Side-chain edits in a nanobody designed against a Fusobacterium Crp/Fnr regulator

The target is a Crp/Fnr family transcriptional regulator from Fusobacterium: MKEKIEFLKRLPLFFNLNDEEILKVLKFFNGYEKKFSKNNFVFEIGKPIDKIGIILSGEINIIKEDYWGNRNILNKFVKGNIFGEVFAISKSLPLNIAVETSCETTILFLDFSNFSLNSTCIDIEINKFLSNIFAISLKKNILLTEKIEHITKKSIREKILSYLSTMALKKNSNNFDIPFDRQELADYLSVERSALSRELSSMKKDGIIDYKKNNFILHK

The starting nanobody, numbered sequentially along its chain, is: QVQLQESGGGLVQAGGSLRLSCAASGSSVDDLVVGWYRQAPGKQRELVAVIANDETNYADSVKGRFTISRDNAKNTVYLQMDSLRPEDTAVYYCNALSLVEDDTDYWGQGTQVTVSS

Predicted structure:
Amino acid sequence: MKEKIEFLKRLPLFFNLNDEEILKVLKFFNGYEKKFSKNNFVFEIGKPIDKIGIILSGEINIIKEDYWGNRNILNKFVKGNIFGEVFAISKSLPLNIAVETSCETTILFLDFSNFSLNSTCIDIEINKFLSNIFAISLKKNILLTEKIEHITKKSIREKILSYLSTMALKKNSNNFDIPFDRQELADYLSVERSALSRELSSMKKDGIIDYKKNNFILHK
Amino acid sequence: QVQLQESGGGLVQAGGSLRLSCAASGSSVDDLVVGWYRQAPGKQRELVAVIANDETNYADSVKGRFTISRDNAKNTVYLQMDSLRPEDTAVYYCNALSLVEDDTDYWGQGTQVTVSS
Repeated sequence: MKEKIEFLKRLPLFFNLNDEEILKVLKFFNGYEKKFSKNNFVFEIGKPIDKIGIILSGEINIIKEDYWGNRNILNKFVKGNIFGEVFAISKSLPLNIAVETSCETTILFLDFSNFSLNSTCIDIEINKFLSNIFAISLKKNILLTEKIEHITKKSIREKILSYLSTMALKKNSNNFDIPFDRQELADYLSVERSALSRELSSMKKDGIIDYKKNNFILHK
Repeated sequence: QVQLQESGGGLVQAGGSLRLSCAASGSSVDDLVVGWYRQAPGKQRELVAVIANDETNYADSVKGRFTISRDNAKNTVYLQMDSLRPEDTAVYYCNALSLVEDDTDYWGQGTQVTVSS
């Protein structure tokens, strides 16, 4: 119990909350853990999302499938991230959104089915917790805007450079790993995997980049 | 692959101050949840302070005395330790949790802080 509370205290979702406040939040939202195998759906298409998930270990992908069944990865989340808050809090139904694990994953769920943003009297610790969700949601909005910047470039090369430039700035390095394999990167940039692979090879031949698996080196 | 290098430890008199530094490479501190942990002899490693996106948390025992901060330009996180007490004596470790990579914690080598009475 104490080790779990200490782990939660290191997460942005629980910043500015002490041990007793965290316990009150967990009780208020009926917190429980669940383990998932690789490639399991955490939230399936067509079902309401009334819980927030906190990733204690592993990783998940947010997936949108279009009318014809084509899949795009909207984002990837790892240990310490939250997901599902948009729908659980707003009470909006997801439109063809699924959440899938990409490895063995443990998630702490917080139940929002009996909670409304229209509540006029909220305890201090719940208000702190909701303020943290707000801050996380703003950060996610920034990340979404970055994805839009990349996918709206006209050429595949421009999309790749836009993404790699952002990663280099974030990692303060010209040599870094990305959190995607080739299929995931292609999905993220909304390009065909084969076209992505050809363009990466061309960019390497041109001396713009080097790469091996998920490692990239940018040349000036 | 995140690498962390601590510095700034040493010997200090009770009531004194030290500033620890944790320089990160391989990822921006802006994408990390960076924390300081400490381990006194014979004790379990415990959380001291953590920072992400300019938001922080502290162990109750250090709140008001220690301040965690970051400098994105230097890709470095600092722990300012004021009003030091002998019970603050420990090896201090920097830790990072990547928000964009797999679920592995990254740890520094540790730096000794000794507070003499």

All structures and outcomes described here are computational predictions, not measurements.

The first mutant is Ser27→Thr + Asp31→Arg + Leu97→Gln + Asp103→Glu. In CDR1, Ser27 grazes target Lys171 and Asp31 has no steady partner; in CDR3, Leu97 brushes target Arg10, Leu11 and Lys79, and Asp103 packs against that lysine. Given these edits, the model expects diminished binding. The mutant cannot be placed reliably, and no single edit can be blamed.

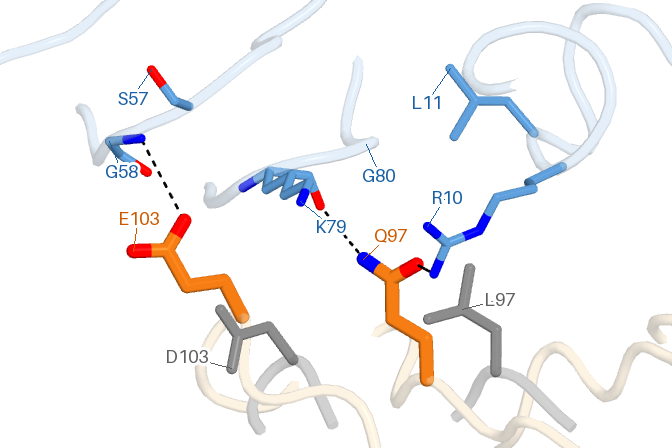
Asp103→Glu and Leu97→Gln near target Arg10 and Lys79, with old side chains gray, new ones orange and target residues blue. Each close-up shows one of several predicted models, with close polar atoms joined by dashes; a bond that most other predictions lack is treated as absent in the text.

In Asp31→Asn + Val33→Thr + Asn57→Thr + Leu99→Ile, CDR2 residue Asn57 has the most contacts at stake, hydrogen-bonding to the target backbone at Lys9, Phe14 and Leu17 and resting on Phe15. Val33 packs against target Pro12, while Asp31 and Leu99 contribute little. Predicted binding trails that of the starting design. No dependable pose emerges, perhaps because threonine cannot reproduce the amide's hydrogen bonds.

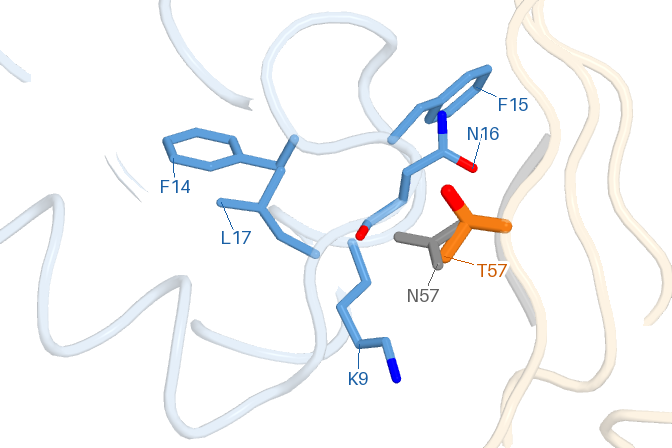
Asn57→Thr, overlaid on the earlier pose, beside target Lys9, Phe14, Phe15 and Leu17.

Asn57→Asp + Ser98→Arg + Leu99→Arg + Asp103→Glu changes the same asparagine, Asp103 and two CDR3 residues that skim target Val78. This nanobody is predicted to underperform the starting design, and its placement is uncertain. Aspartate keeps asparagine's shape but cannot donate hydrogen bonds to backbone carbonyls, a possible cause among several.

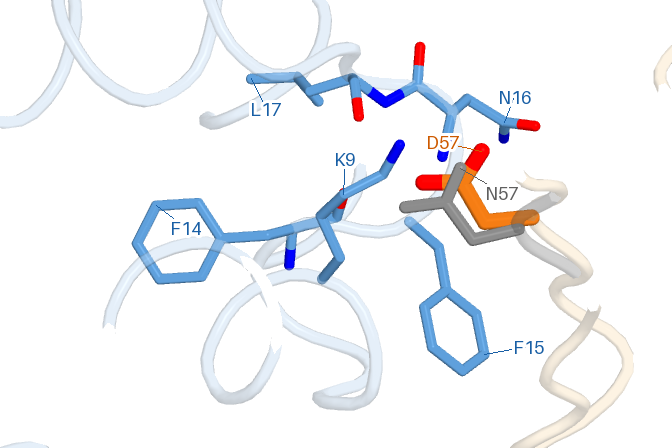
Asn57→Asp, overlaid on the earlier pose, beside target Lys9, Phe14 and Leu17.

Ser28→Asp + Ala59→Met + Val100→Thr + Asp102→Glu alters marginal contacts: Ser28 with target Lys171, Ala59 with target Lys9, and the other two with target Val78. The model expects essentially unaltered binding. The pose shifts and Met59 packs against target Phe15, while the other new residues find no steady partner. Lost backbone hydrogen bonds at binder Thr56 and Asn57 may offset the gain.

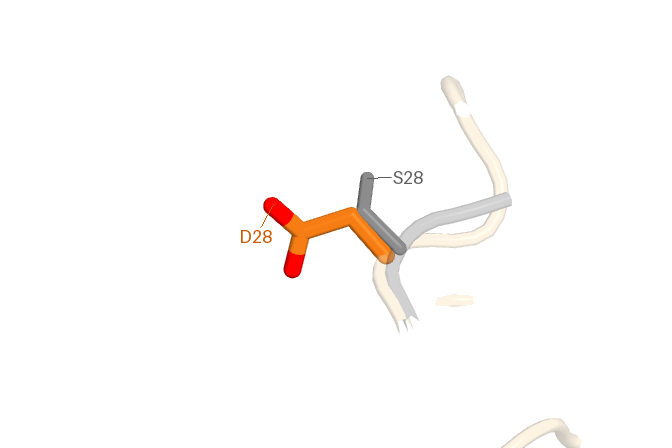
Ser28→Asp, with the old binder overlaid on the new pose and no target residue close enough to draw.

Ser28→His + Leu99→Asn replaces residues lightly touching target Lys171 and target Val78, Lys79 and Asn81, respectively. Computed binding falls behind that of the starting design. No reliable pose results, and such faint original contacts do not explain why.

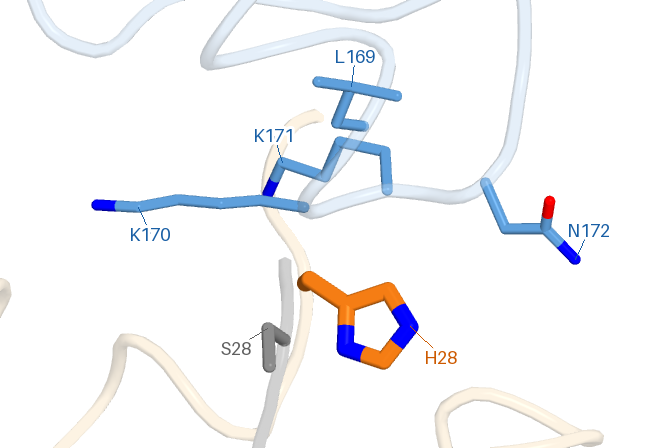
Ser28→His near target Lys170, Lys171 and Asn172.

Val100→Trp enlarges a CDR3 residue that just reaches target Val78. The nanobody carrying it is predicted to underperform the starting design. Its position on the target is unresolved; the loop, as it stands, may not accommodate an indole ring.

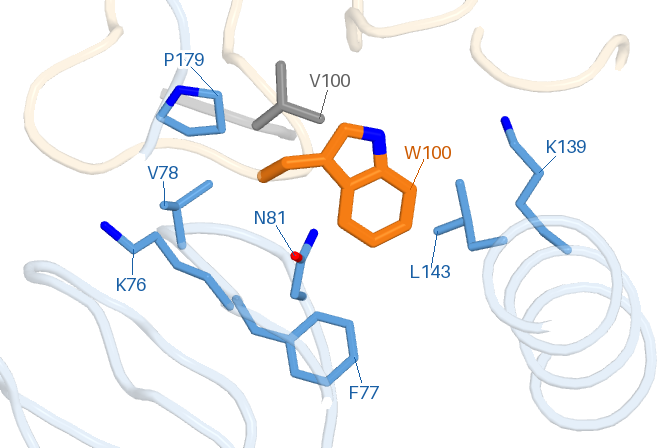
Val100→Trp, overlaid on the earlier pose, near target Val78, Leu143 and Pro179.

Glu55→Gly removes a CDR2 side chain that packs against target Phe15 and hydrogen-bonds to target Asn16. Given this edit, the model expects greatly improved binding, and the mutant becomes the best design so far. Gly55 only brushes Phe15, but binder Asp54 now packs against target Pro12 and Phe15. Glycine's flexibility may let the turn settle better, outweighing the loss of other contacts, including binder Asn53's hydrogen bond to target Lys139.

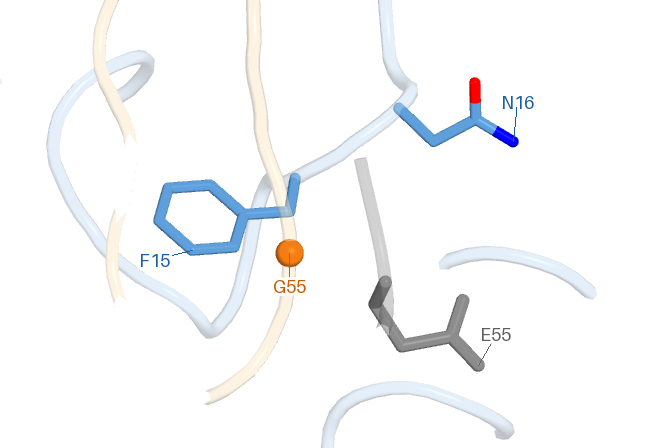
Glu55→Gly beside target Phe15 and Asn16.

On this Gly55 background, Asn57→Phe replaces the amide bonded to the target backbone at Lys9, Phe14 and Leu17. Predicted binding lags far behind that of the best design so far, with no trustworthy pose. A phenyl ring cannot make those bonds, and this isolated edit suggests that the earlier threonine and aspartate also disturbed an anchor.

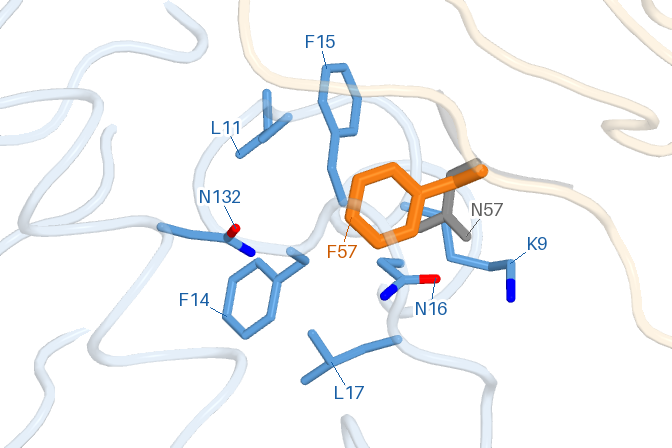
Asn57→Phe, overlaid on the earlier pose, among target Lys9, Phe14, Phe15 and Leu17.

Val50→Trp changes a CDR2 residue lying against target Arg10. This mutant is predicted to perform far worse than the best design so far and cannot be positioned with confidence. Tryptophan can stack with arginine, but there is probably too little room here.

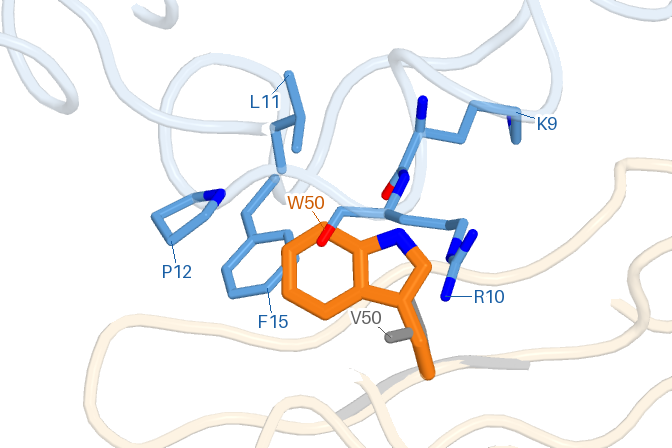
Val50→Trp, overlaid on the earlier pose, near target Arg10, Pro12 and Phe15.

Asp103→Leu replaces a carboxylate that hydrogen-bonds to the backbone of target Gly58 and lies against target Lys79. The model expects weaker binding. Leucine packs against target Lys79 and Gly80 but cannot make the hydrogen bond. Binder Asp105 also loses its salt bridge to Lys79, and Leu99 its hold on target Gly80 and Asn81, suggesting that the aspartate helps position CDR3.

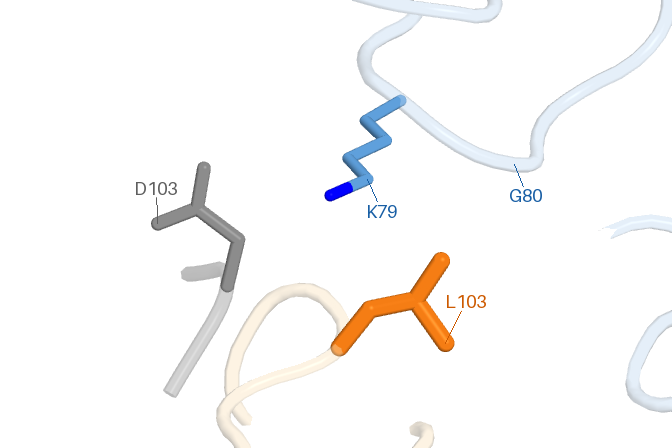
Asp103→Leu beside target Lys79 and Gly80, with the old binder overlaid on the new pose.

Leu97→Val shortens a side chain that now packs against target Arg10. Modelled binding trails that of the best design so far. Valine scarcely reaches the arginine, and binder Leu99 again lets go of target Gly80 and Asn81. Reach seems to matter here, and a new salt bridge from binder Asp31 to target Lys171 does not compensate.

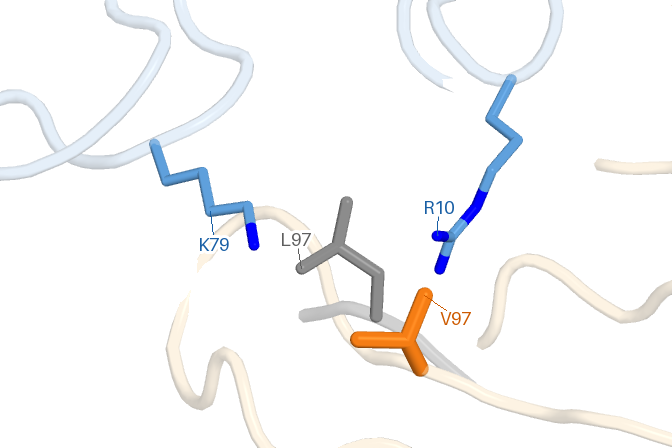
Leu97→Val near target Arg10 and Lys79.

Leu97→Phe + Glu101→Thr changes the same leucine and a glutamate that grazes target Val78 and Pro179. This nanobody is predicted to outperform the best design so far, and replaces it. Phe97 keeps the packing on target Arg10, Thr101 also brushes target Glu184, and binder Glu46 no longer sits close to the like-charged target Glu6. An aromatic face may suit the arginine, or removing an acid near Glu184 may help; the effects are not separated.

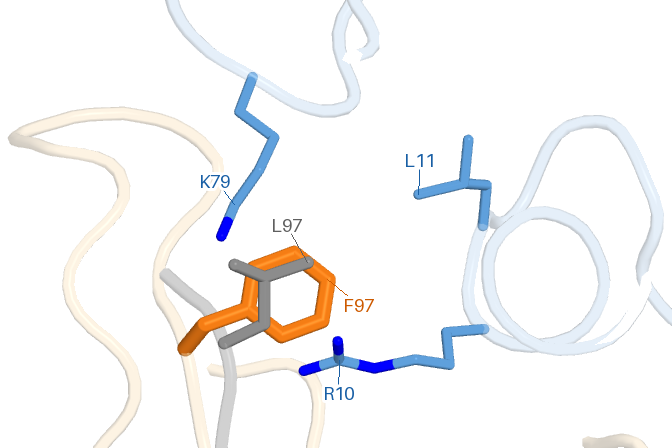
Leu97→Phe near target Arg10, Leu11 and Lys79.

The next mutant is Asp54→Gly + Val100→Trp + Asp102→Gly + Thr104→Gly. Asp54 packs against target Pro12 and Phe15 and forms a salt bridge with target Lys139. Val100 and Asp102 skim target Phe180 and Val78, respectively, and Thr104 has no steady partner. Given these edits, the model expects improved binding, and all four are carried forward. Gly54 gives up most of the aspartate's contacts, but Trp100 packs against target Leu143, Pro179 and Phe180, Gly104's backbone bonds to target Lys79, and CDR1 gains hydrogen bonds to target Asp177 and Asn214. Tryptophan alone was unfavorable earlier, so the nearby glycines or the intervening edits may be what lets it fit.

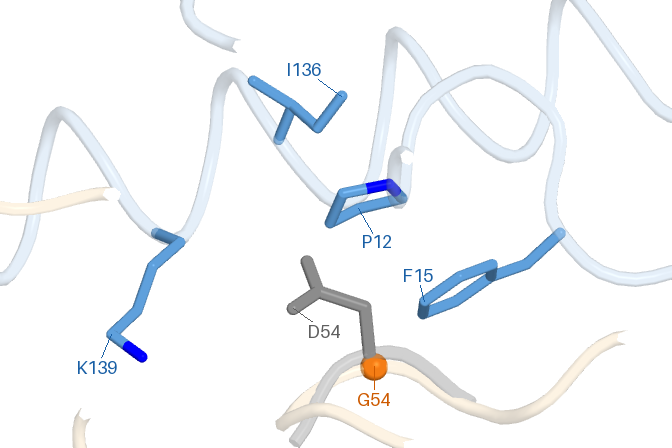
Asp54→Gly near target Pro12, Phe15 and Lys139.

Gly102→Arg + Asp105→Ser replaces a glycine that brushes target Val78 and Lys79 and an aspartate salt-bridged to target Arg10 and Lys79. Predicted binding falls far short of that of the best design so far. Neither new residue makes steady contact, and CDR1 loses hydrogen bonds to target Lys171, Asp177 and Asn214. Lost charge pairing is a likely cause, although the arginine may also distort the loop.

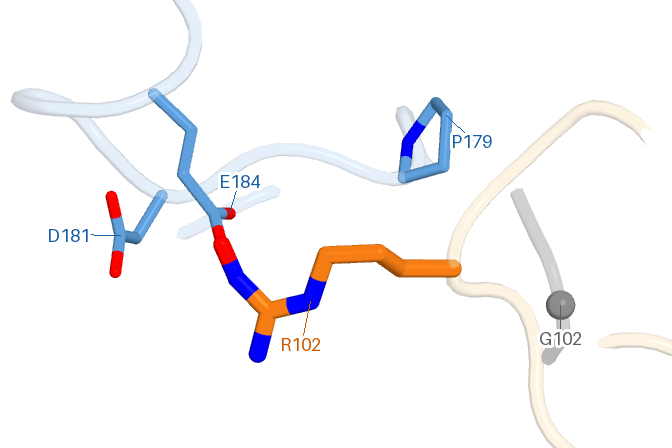
Gly102→Arg near target Pro179, Asp181 and Glu184, with the old binder overlaid on the new pose.

In Thr56→Met + Tyr58→Trp + Asn95→Arg + Leu99→Val, the first two residues bond through their backbones to target Asn16 and Lys9. Asn95 hydrogen-bonds to target Arg10, and Leu99 packs against target Pro12 and Gly80. The mutant is predicted to underperform the best design so far by a wide margin. The backbone bonds of the edited residues survive, but Arg95 puts a positive charge beside Arg10 and Val99 loses Gly80. The pose shifts and CDR1 sheds hydrogen bonds, plausibly in part through that repulsion.

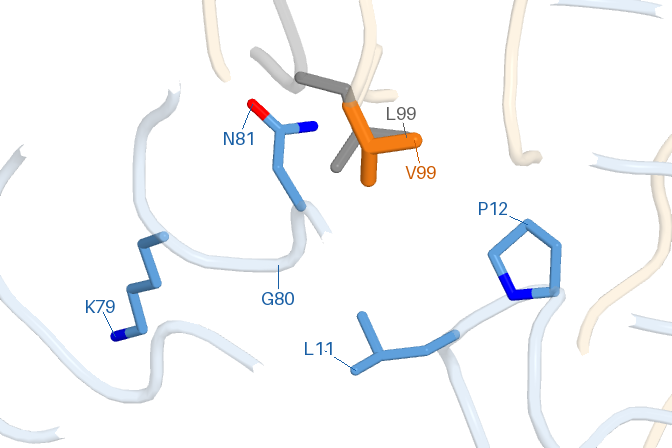
Leu99→Val near target Pro12, Gly80 and Asn81.

Val33→Ile lengthens a CDR1 residue now resting on target Arg10. The model expects about the same binding, so valine stays. Isoleucine keeps the packing, and its extra carbon apparently adds little.

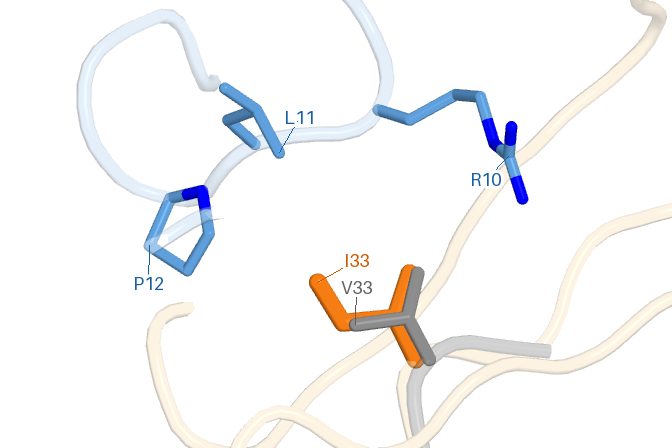
Val33→Ile near target Arg10, Leu11 and Pro12.

Asp30→Asn + Tyr58→Arg + Ser98→Arg + Gly102→Ala alters a salt bridge to target Lys171, a backbone bond to target Lys9 and two light contacts with target Lys79. Computed binding is far poorer than that of the best design so far. Arg58 keeps the backbone bond and Ala102 grazes target Val78, but Asn30 and Arg98 have no steady partners, and CDR1 hydrogen bonds disappear. Adding net positive charge may suit this lysine-rich surface poorly.

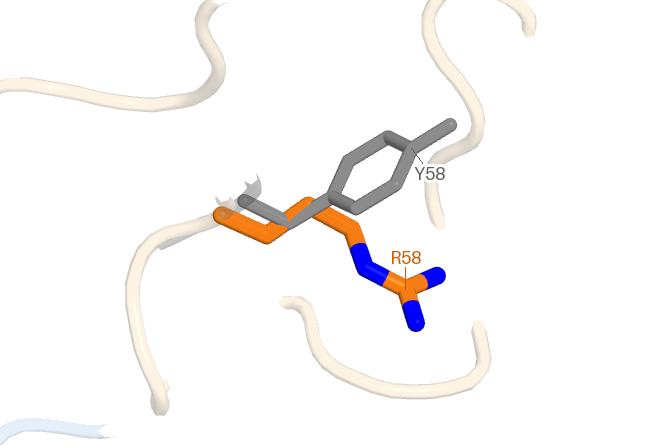
Tyr58→Arg, with no target residue close enough to draw.

Ser27→Lys + Gly55→Asp + Gly102→Pro + Gly104→Asp replaces residues whose backbones bond to target Asp177 (Ser27) and Lys79 (Gly104), along with glycines skimming target Phe15 and Val78. This nanobody is predicted to fare far worse than the best design so far. Asp55 packs against Phe15 and Pro102 against Val78, but both backbone bonds vanish, as do the salt bridges from binder Asp30 and Asp31 to target Lys171. The loops may need conformations that glycine permits, though no edit is isolated.

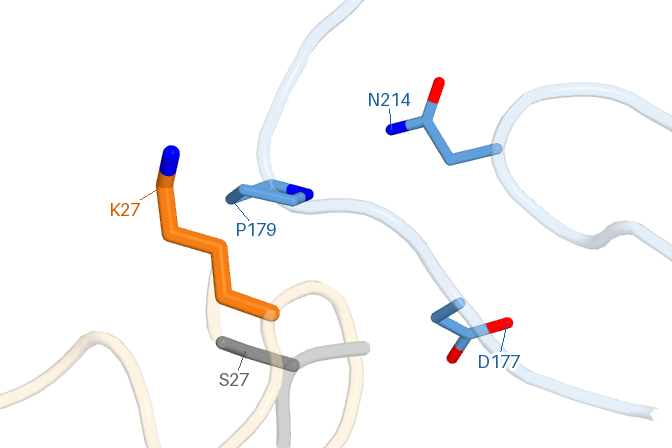
Ser27→Lys near target Asp177, Pro179 and Asn214.

The best design overall carries Asp54→Gly + Glu55→Gly + Leu97→Phe + Val100→Trp + Glu101→Thr + Asp102→Gly + Thr104→Gly. It has a confidently modelled interface and is predicted to bind far better than the starting nanobody.

Its sequence is: QVQLQESGGGLVQAGGSLRLSCAASGSSVDDLVVGWYRQAPGKQRELVAVIANGGTNYADSVKGRFTISRDNAKNTVYLQMDSLRPEDTAVYYCNAFSLWTGDGDYWGQGTQVTVSS

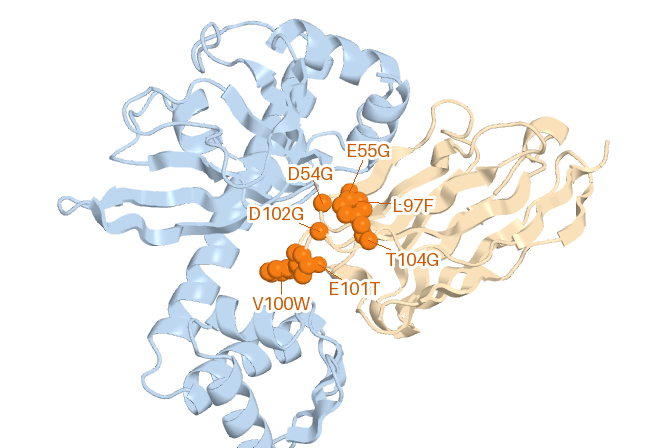
The final complex, with the target pale blue, the binder pale orange and side chains differing from the start as orange spheres.

The predictions favor a binder that surrounds target Arg10 with compact hydrophobic residues at 33 and 50, a larger one such as phenylalanine at 97, hydrogen-bonding Tyr37 and Asn95, and acidic Asp105, which also pairs with target Lys79. They favor asparagine at binder position 57 to grip the target backbone at Lys9, Phe14 and Leu17, and glycine at 55 beside target Phe15. In CDR3, Leu99 covers target Pro12 and Gly80, while Trp100 reaches target Leu143, Pro179 and Phe180, a fit seen only in designs that also have glycines at 54 and 104. In CDR1, Asp30 and Asp31 complement target Lys171, and residues 26 to 28 hydrogen-bond to target Asp177 and Asn214.

The predictions disfavor replacing Asn57, a bulky ring at 50, a short side chain at 97 and leucine at 103. Less certainly, since these edits came in groups, they argue against removing the binder's salt-bridging aspartates, placing positive charge near target Arg10 or Lys79, and replacing the loop glycines.